# Editing an antibody Fv against ribosomal protein bL17

The target was bL17, a protein of the bacterial large ribosomal subunit.

Target sequence: MSDLRKLGRRTDHRNAMLRNLVQSLLENGRIITSVTRAKEAQKLAEKMITLAKRGDLHARRQALAYIYNNDVVEKLFDEYGPQYKERNGGYTRVLKMGPRRGDATEMAILELV

The site spanned a helix, the short turn after it and neighboring strands, where hydrophobic side chains lay among arginines.

Starting Fv: VH: QVQLQESGPGLVKPSETLSLTCTVSGFSMLYQALHWVRQAPGKGLEWLGVIAVLYGPEYNTPFTSRLTISVDTSKNQFSLKLSSVTAADTAVYYCARLSRTYLDHWGQGTLVTVSS VL: EIVLTQSPDFQSVTPKEKVTITCRASQSVDNSLHWYQQKPDQSPKLLIKHVSTRASGIPSRFSGSGSGTDFTLTINSLEAEDAATYYCQQTRGIVTTFGQGTKLEIK

Predicted complex (target, then binder):
């Protein structure tokens, strides 16, 4: 019981953290986080941009289900969709920064291209 | 609305420590990089350093022995301390945020004069 | 470290002329090259981001071009208010650098 609760709570916390990373990336264009989180957020952010390139109602509903902030969804569809219209993938890049002090976690920049 | 505002003493004596604070609003500092840039009178822009909350600071090479940049997320502030100042450190000091690989928001700048 | 070298350092120009300012990087900066305008006693103002994209509110007479290590800012018909100092900046990674600046004056 308690182990299953811990696993469920960690998964919810991780999903919320990833949602926040993707929202922050799309809002600000660049974020700094761990390499692992940057690569996970990268996959999700590129899925969001692919939805924006389609631009139909179903795609917008899918993005709204993931991105809580409506202003970010508006930016995604109105700005990034058209911006990346002619590009097939590779909308983001991960730049490794090396380990941070303290815990030596490998850090990275995740940014829109 | 993203805003950055520099504050601190406008006059610092030689050999002392220059200390400035930048107060930010309209965004979360957690995933962002925050920069200090200065401009001596009649001179060009000089990048001093950066801090990212989750990574730590990086400094321009000439300043690595004298410069400390720190952040206090509870106050939405990041700070600059430059030790052992001389007249060459007289400049307008700017804080700025980097977004999408360019500095998109700058403070107004604050003039710091190093003089006896 | 990436060094940016602008050319020229100074230019005296006549209104309605085409003006070209260059920025050379010591190593590739991909598309992470930006241009700023600074008028006396003012903060720098972003003109061109990512080599060629005008910032909001920037007149169409400003354009940028280039790639990799060689970049150009063009003012296609100079106006009097364009007298200012212009800087290129690279932001590949978390560390950034500026060019030394190019001052334009009106004849």
């Amino acid at each position: 019981m308690s182990d299953l609760r811990k696993l469920g709570r960690r998964t919810d916390h991780r999903n919320a953290m990833l949602r926040n990373l993707v929202q922050s990336l799309l809002e600000n264009g660049r974020i700094i986080t761990s390499v692992t989180r940057a690569k996970e957020a990268q996959k999700l952010a590129e899925k969001m941009i692919t939805l924006a390139k389609r631009g139909d109602l179903h795609a917008r509903r899918q993005a709204l289900a993931y991105i809580y902030n409506n202003d970010v969804v508006e930016k995604l569809f109105d700005e990034y969709g058209p911006q990346y219209k002619e590009r097939n993938g590779g909308y983001t890049r991960v730049l490794k920064m090396g380990p941070r002090r303290g815990d030596a976690t490998e850090m990275a920049i995740l940014e829109l291209v | 609305q993203v805003q950055l505002q520099e504050s601190g003493p406008g006059l610092v004596k030689p050999s002392e420590t220059l200390s400035l604070t930048c107060t930010v609003s309209g965004f979360s500092m957690l995933y962002q990089a925050l920069h200090w840039v200065r401009q001596a009178p009649g001179k060009g822009l000089e990048w001093l350093g950066v801090i990212a909350v989750l990574y730590g600071p990086e400094y321009n090479t000439p300043f690595t022995s004298r410069l400390t940049i720190s952040v206090d997320t509870s106050k939405n502030q990041f700070s600059l301390k430059l030790s052992s100042v001389t007249a060459a450190d007289t400049a307008v000091y700017y804080c700025a945020r980097l977004s999408r690989t360019y500095l998109d928001h700058w403070g107004q700048g604050t003039l710091v004069t190093v003089s006896s | 470290e990436i060094v940016l070298t602008q050319s020229p350092d100074f230019q005296s120009v006549t209104p309605k002329e085409k003006v070209t300012i260059t920025c050379r990087a010591s190593q590739s900066v991909d598309n992470s090259l930006h241009w700023y305008q600074q008028k006396p006693d003012q903060s720098p103002k972003l003109l061109i981001k990512h080599v060629s994209t005008r910032a909001s509110g920037i007149p169409s007479r400003f354009s940028g071009s280039g790639s990799g290590t060689d970049f150009t800012l063009t003012i296609n018909s100079l106006e009097a208010e364009d007298a200012a100092t212009y800087y290129c900046q690279q932001t590949r990674g978390i560390v950034t650098t500026f060019g030394q600046g190019t001052k334009l004056e009106i004849k």

Effects on binding described here, like the structures behind them, were inferred by computation and never measured. Numbering is sequential along each chain and follows no antibody scheme.

In the starting model, heavy Y31 rested on target L21 and I31, and heavy Y55 lay against target M97, R100 and M107. Heavy Q32, R97 and S99 gathered around target N28, while the backbone of light T91 and G93 hydrogen-bonded to target R30. Each design was compared with its parent, the best design up to that point.

## 1. Heavy Y31R + heavy Y55D + light T91F

Heavy Y31R + heavy Y55D + light T91F was predicted to destabilize the complex severely. No reliable pose emerged, so the new contacts were unknown. Both tyrosines had covered largely nonpolar surface, where charged replacements would probably be costly to bury, but their effects could not be separated from that of the light edit. The starting Fv remained the parent.

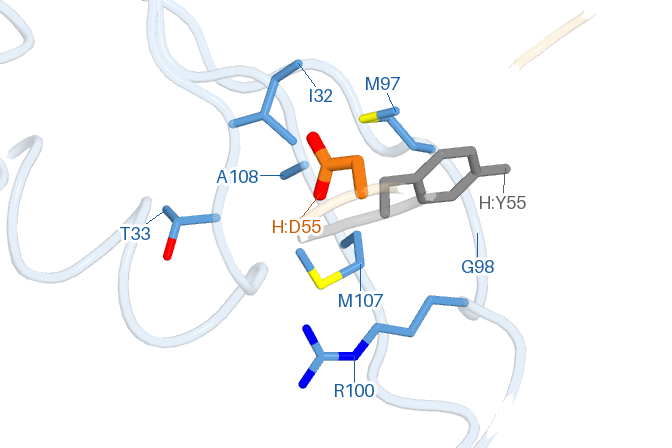
Heavy Y55D is overlaid on the parent's pose near target M97, R100 and M107, with the old side chain gray, the new one orange and target residues blue. Here and below, any dashes link polar atoms that lie close in one sampled model; the description keeps to bonds found in a majority of the models.

## 2. Heavy L54D + heavy L98Q

Heavy L54D + L98Q came out far behind in the prediction and was dropped. In the parent, heavy L54 in CDR-H2 had bonded through its backbone to target R100, and heavy L98 in CDR-H3 had leaned on target R30. Polar groups might seem suited to these arginines, but the variant could not be placed with confidence, leaving the cause unresolved.

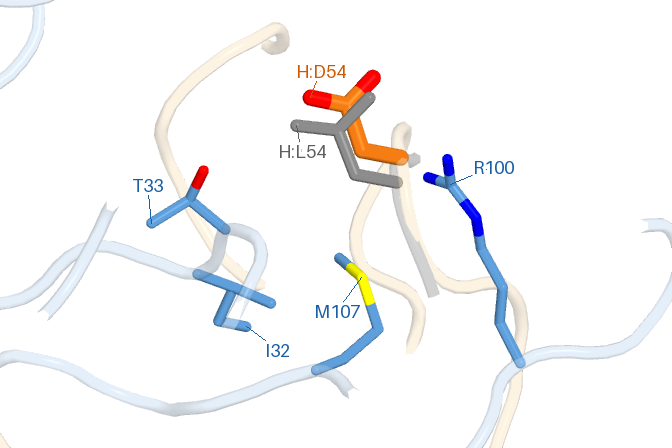
Heavy L54D is superimposed on the parent's pose beside target R100 and M107.

## 3. Heavy Q32F + heavy Y55G

A large destabilization was predicted for heavy Q32F + Y55G, and the parent stood. Heavy Q32 in CDR-H1 had touched target N28 and hydrogen-bonded to the backbone of target R30. Phenylalanine cannot make that side-chain bond, and glycine removed the ring that had covered target M97 and M107. With no trustworthy pose, either edit could have been responsible.

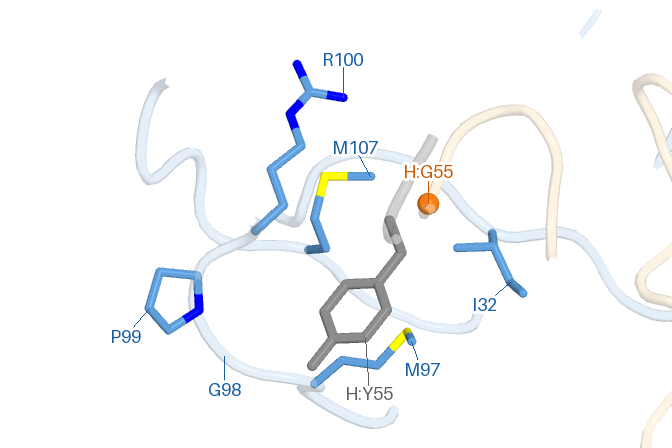
Heavy Y55G is shown on the parent's pose with target M97, R100 and M107.

## 4. Heavy A52L + heavy S99A + light G93W

Heavy A52L + heavy S99A + light G93W fell far behind in the prediction and was discarded. Heavy A52 had sat against target I32, heavy S99 had bonded to the backbone of target N28, and the light G93 backbone had bonded to target R30. Crowding by the larger side chains or loss of the serine hydroxyl may have mattered, but the pose was too uncertain to tell.

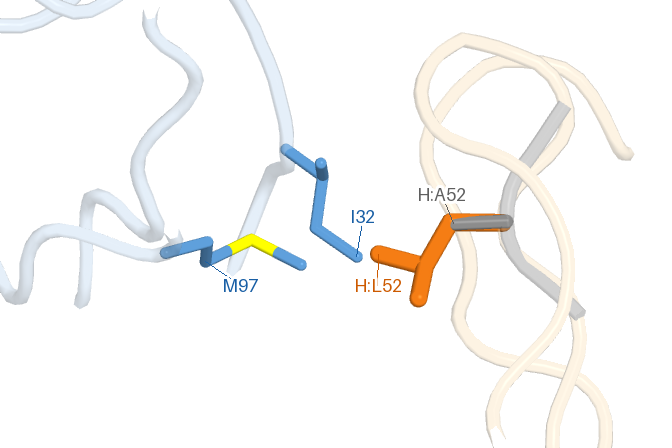
Heavy A52L is laid onto the parent's pose next to target I32 and M97.

## 5. Heavy Q32L + light G93L

Heavy Q32L + light G93L was predicted to stabilize the complex, and both edits were carried forward. Heavy L32 stayed against target N28 but gave up the bond to the target R30 backbone. Light L93 in CDR-L3 kept its backbone bond to target R30 and reached target L95 and I109.

Elsewhere, heavy Y31 gained contact with target S24 and the light R92 backbone bonded to target R30, while heavy R97 lost its bond to target N28. Added hydrophobic burial plausibly outweighed the lost bonds, although neither edit was tested alone.

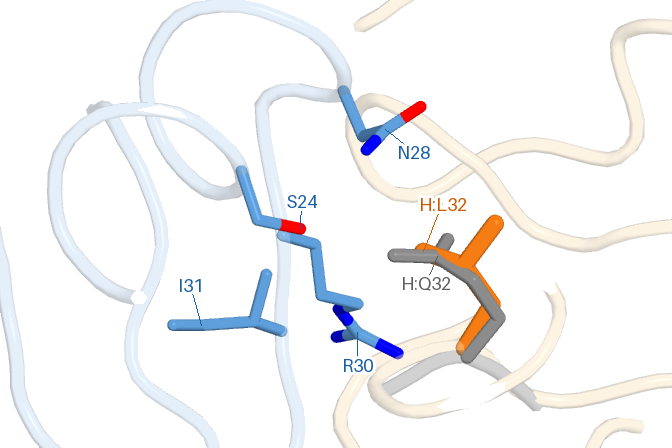
Heavy Q32L is shown with target S24, N28, R30 and I31.

## 6. Heavy Y55K

Heavy Y55K came out far behind the new parent in the prediction and was not kept. Lysine touched target M97, R100 and M107 as tyrosine had, and light L93 lost contact with target I109. That small change hardly explained the result. A flexible cation beside target R100 was probably a poor substitute for a broad aromatic ring.

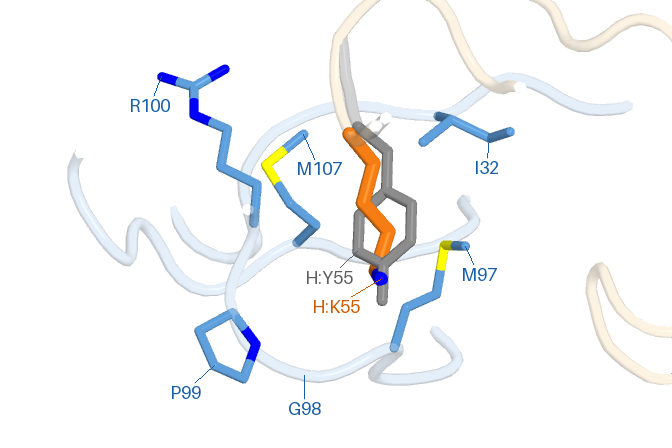
Heavy Y55K appears among target M97, R100 and M107.

## 7. Heavy Y55L + heavy R100E + light L93D

Heavy Y55L + heavy R100E + light L93D was predicted to destabilize the complex greatly, leaving the parent unchanged. Heavy R100 had formed a salt bridge with target E79 while lying near the like charge of target K75, so reversing its charge may have traded one repulsion for another. The other edits removed the heavy Y55 ring and put a carboxylate where leucine had met target L95 and I109. No dependable pose was available to distinguish these explanations.

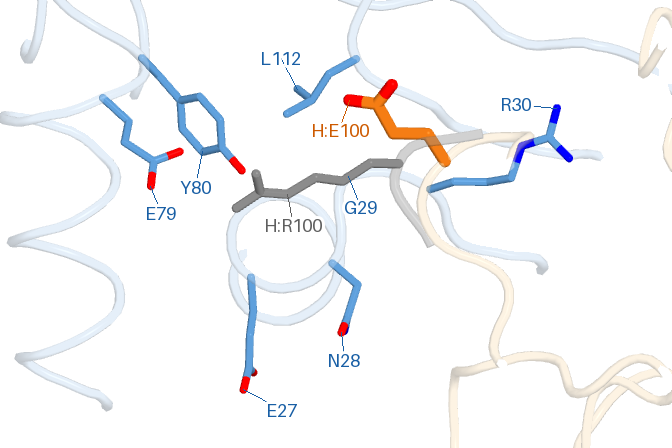
Heavy R100E is overlaid on the parent's pose near target N28, E79 and Y80.

## 8. Heavy R100F

Heavy R100F came out ahead in the prediction and became the parent. This CDR-H3 position lost its salt bridge with target E79 and its backbone bond with target N28, but also escaped the repulsion from target K75. Phenylalanine lay against target E111 and bonded through its backbone to target R30.

Heavy T101 and light T91 lost contacts with target R30, and light N31 lost a bond to target R93. The predicted gain despite these losses suggested that a neutral ring suited this patch of mixed charge better than arginine did.

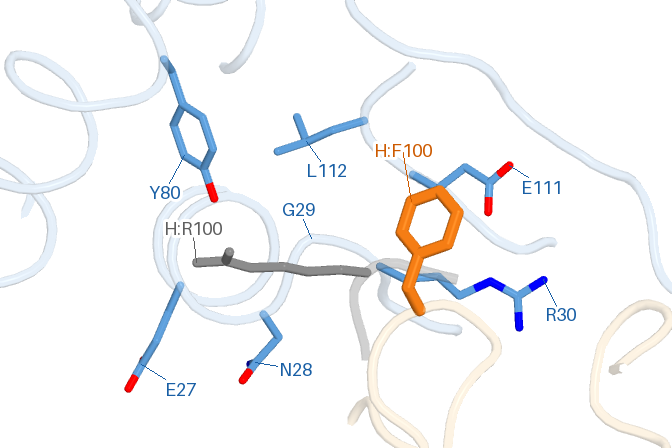
Heavy R100F is drawn with target N28, R30, Y80 and E111.

## 9. Heavy Y31F + heavy A33D

The prediction put heavy Y31F + A33D far behind, and neither CDR-H1 edit was retained. Heavy F31 still met target L21 and I31 and kept the backbone bond with target I32, exchanging target S24 for N20. Heavy A33 had only grazed target I32, whereas aspartate pressed against it and formed a salt bridge with target R30.

These contacts did not account for the loss. Burying a carboxylate beside isoleucine may have cost more than the bridge returned, or the tyrosine hydroxyl may have mattered.

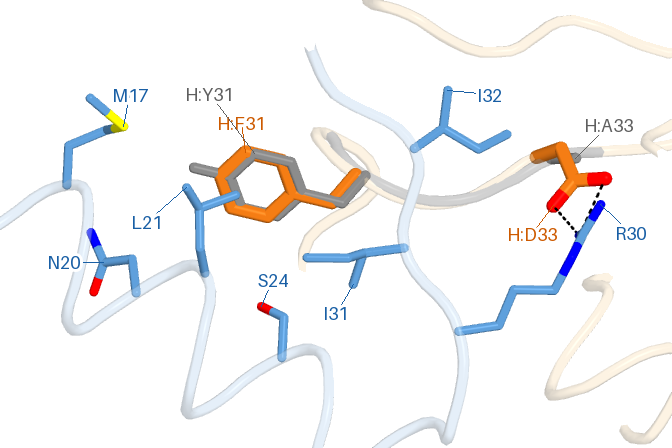
Heavy Y31F + A33D is shown with target N20, L21, S24, R30 and I32.

## 10. Heavy Y31F + heavy A52K

Heavy Y31F + A52K was predicted to destabilize the complex strongly and was set aside. Its pose was unreliable. Heavy A52 in CDR-H2 had rested on target I32, a nonpolar spot that probably accommodated a long, charged lysine poorly. Heavy Y31F, shared with design 9, could also have contributed.

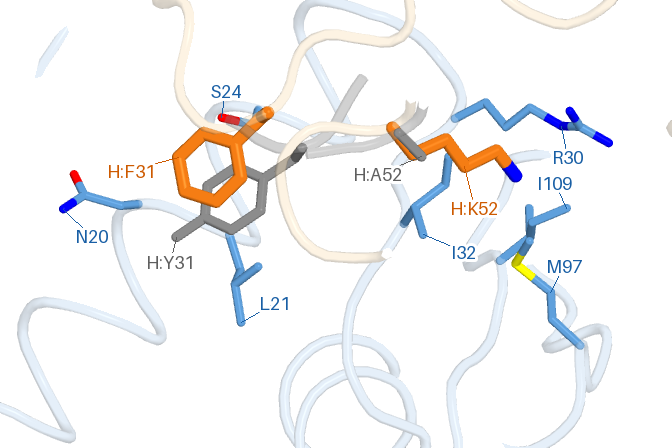
Heavy Y31F + A52K is placed on the parent's pose near target L21, S24, I32 and M97.

## 11. Heavy Y55I

Heavy Y55I alone came out far behind in the prediction, so tyrosine stayed. The variant gave no credible pose. Isoleucine is hydrophobic and uncharged, so charge alone could not explain both this result and design 6. The surface formed by target M97, R100 and M107 seemed to favor tyrosine's reach and flat shape.

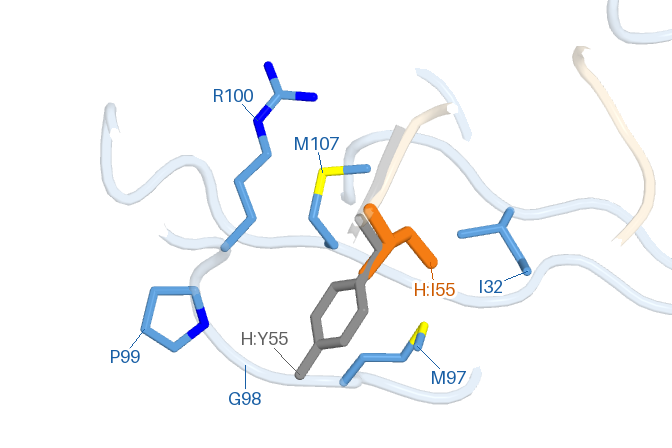
Heavy Y55I is superimposed on the parent's pose with target M97, R100 and M107.

## 12. Heavy F100D + light L93Y

For heavy F100D + light L93Y, the prediction was a sharp destabilization, and the parent was retained. The new contacts could not be established. Aspartate might have been repelled by target E111, where the ring had rested, and tyrosine might have been too bulky for leucine's place against target L95 and I109.

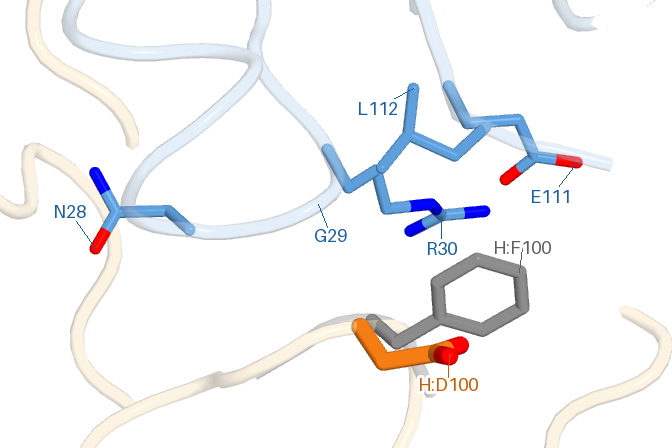
Heavy F100D is laid onto the parent's pose beside target R30 and E111.

## 13. Light L93D

Light L93D came out behind in the prediction and was not adopted. Its backbone bond to target R30 survived, but the contacts with target L95 and I109 disappeared. Around target R30, heavy T101 and light T91 regained contacts while heavy F100 lost its backbone bond. This single edit supported the inference that leucine's hydrophobic side chain was useful here.

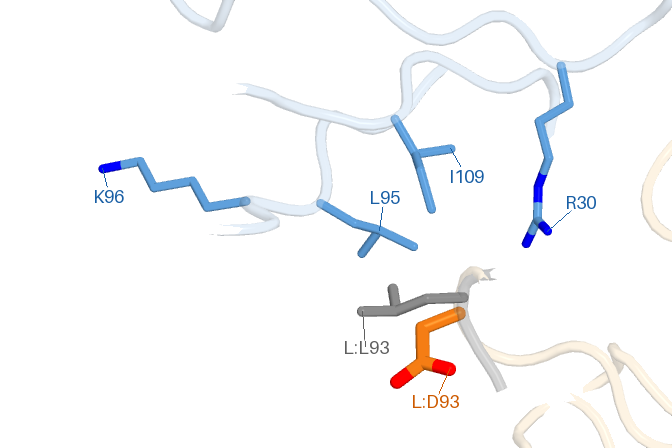
Light L93D is shown with target R30, L95 and I109.

## 14. Heavy S99T + light S32K + light I94L

Heavy S99T + light S32K + light I94L was predicted to stabilize the complex, making this design the parent. Heavy T99 settled against target N28, which serine had only brushed. In CDR-L1, light S32 had lacked a steady partner, whereas lysine formed a salt bridge with target E111, though close to the like charges of target R30 and R93. Light L94 met target M97 as isoleucine had.

Heavy F100 lost its backbone bond to target R30 but gained contact with target E27 and K75, and heavy T101 returned to target R30. The salt bridge and fuller CDR-H3 packing were both plausible contributors, and no one edit could be credited.

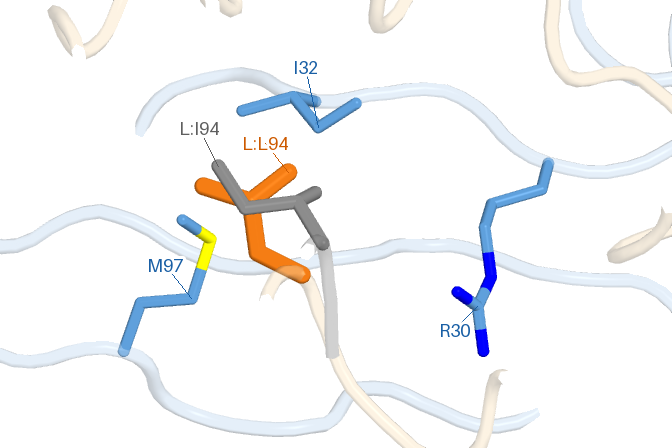
Light I94L appears beside target R30, I32 and M97.

## 15. Heavy F100R + light L94I

Heavy F100R + light L94I, which restored two starting residues, came out far behind in the prediction and was dropped. Heavy F100 had spread across target E27, N28, G29, K75 and Y80. Arginine kept the backbone bond with target N28, touched and hydrogen-bonded to target Y80, and bridged to target E79, but it lost the other packing and brought positive charge near target K75.

Light I94 added contacts with target I32 and I109, and light K32 no longer sat near target R30. Those changes looked benign, so, taken with design 8, the result pointed to the arginine as the likelier cause.

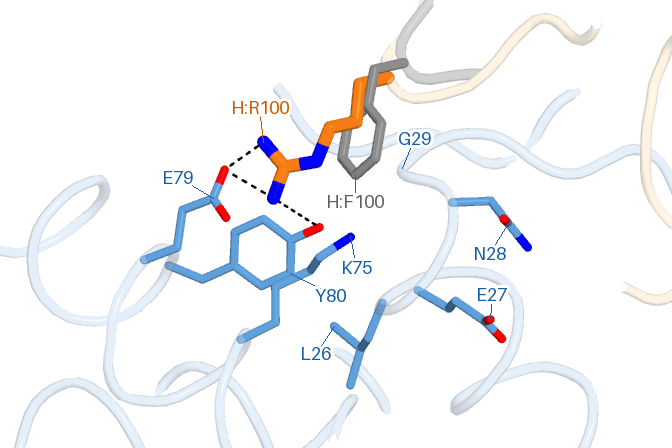
Heavy F100R is drawn among target E27, N28, K75, E79 and Y80.

## The resulting design and the target's preferences

Design 14 was the best overall and came out far ahead of the starting Fv in the prediction, with a confidently modelled interface. It carried heavy Q32L + S99T + R100F and light S32K + G93L + I94L.

Final Fv: VH: QVQLQESGPGLVKPSETLSLTCTVSGFSMLYLALHWVRQAPGKGLEWLGVIAVLYGPEYNTPFTSRLTISVDTSKNQFSLKLSSVTAADTAVYYCARLTFTYLDHWGQGTLVTVSS VL: EIVLTQSPDFQSVTPKEKVTITCRASQSVDNKLHWYQQKPDQSPKLLIKHVSTRASGIPSRFSGSGSGTDFTLTINSLEAEDAATYYCQQTRLLVTTFGQGTKLEIK

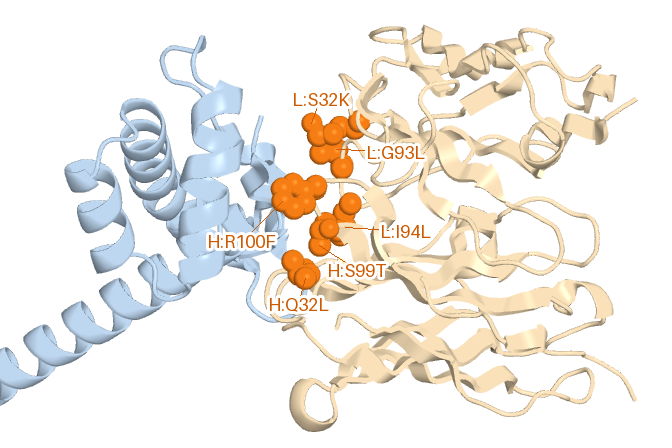
The final complex is shown with the target pale blue, the binder pale orange and side chains that differ from the start as orange spheres.

Single edits gave the clearest guidance. The predictions favored tyrosine at heavy 55 against target M97, R100 and M107, a neutral aromatic at heavy 100 by the target's N28 turn, and a hydrophobic leucine at light 93 toward target L95.

Support for the other positions came only from combined edits. The favored arrangement had tyrosine at heavy 31 on the target helix, a small alanine at heavy 52 against target I32, and leucine at heavy 32 with threonine at heavy 99 around target N28. Lysine at light 32 paired with target E111, leucine at light 94 covered target M97, and the backbone of light 91 to 93 held target R30.

The predictions argued against replacing heavy Y55 with a nonaromatic residue and against charge at heavy 100 or light 93. Less certainly, they disfavored charge at heavy 31, 33, 52 and 54. A new salt bridge was no assurance of a better predicted complex, and well-fitted neutral side chains generally fared better on this site's nonpolar patches.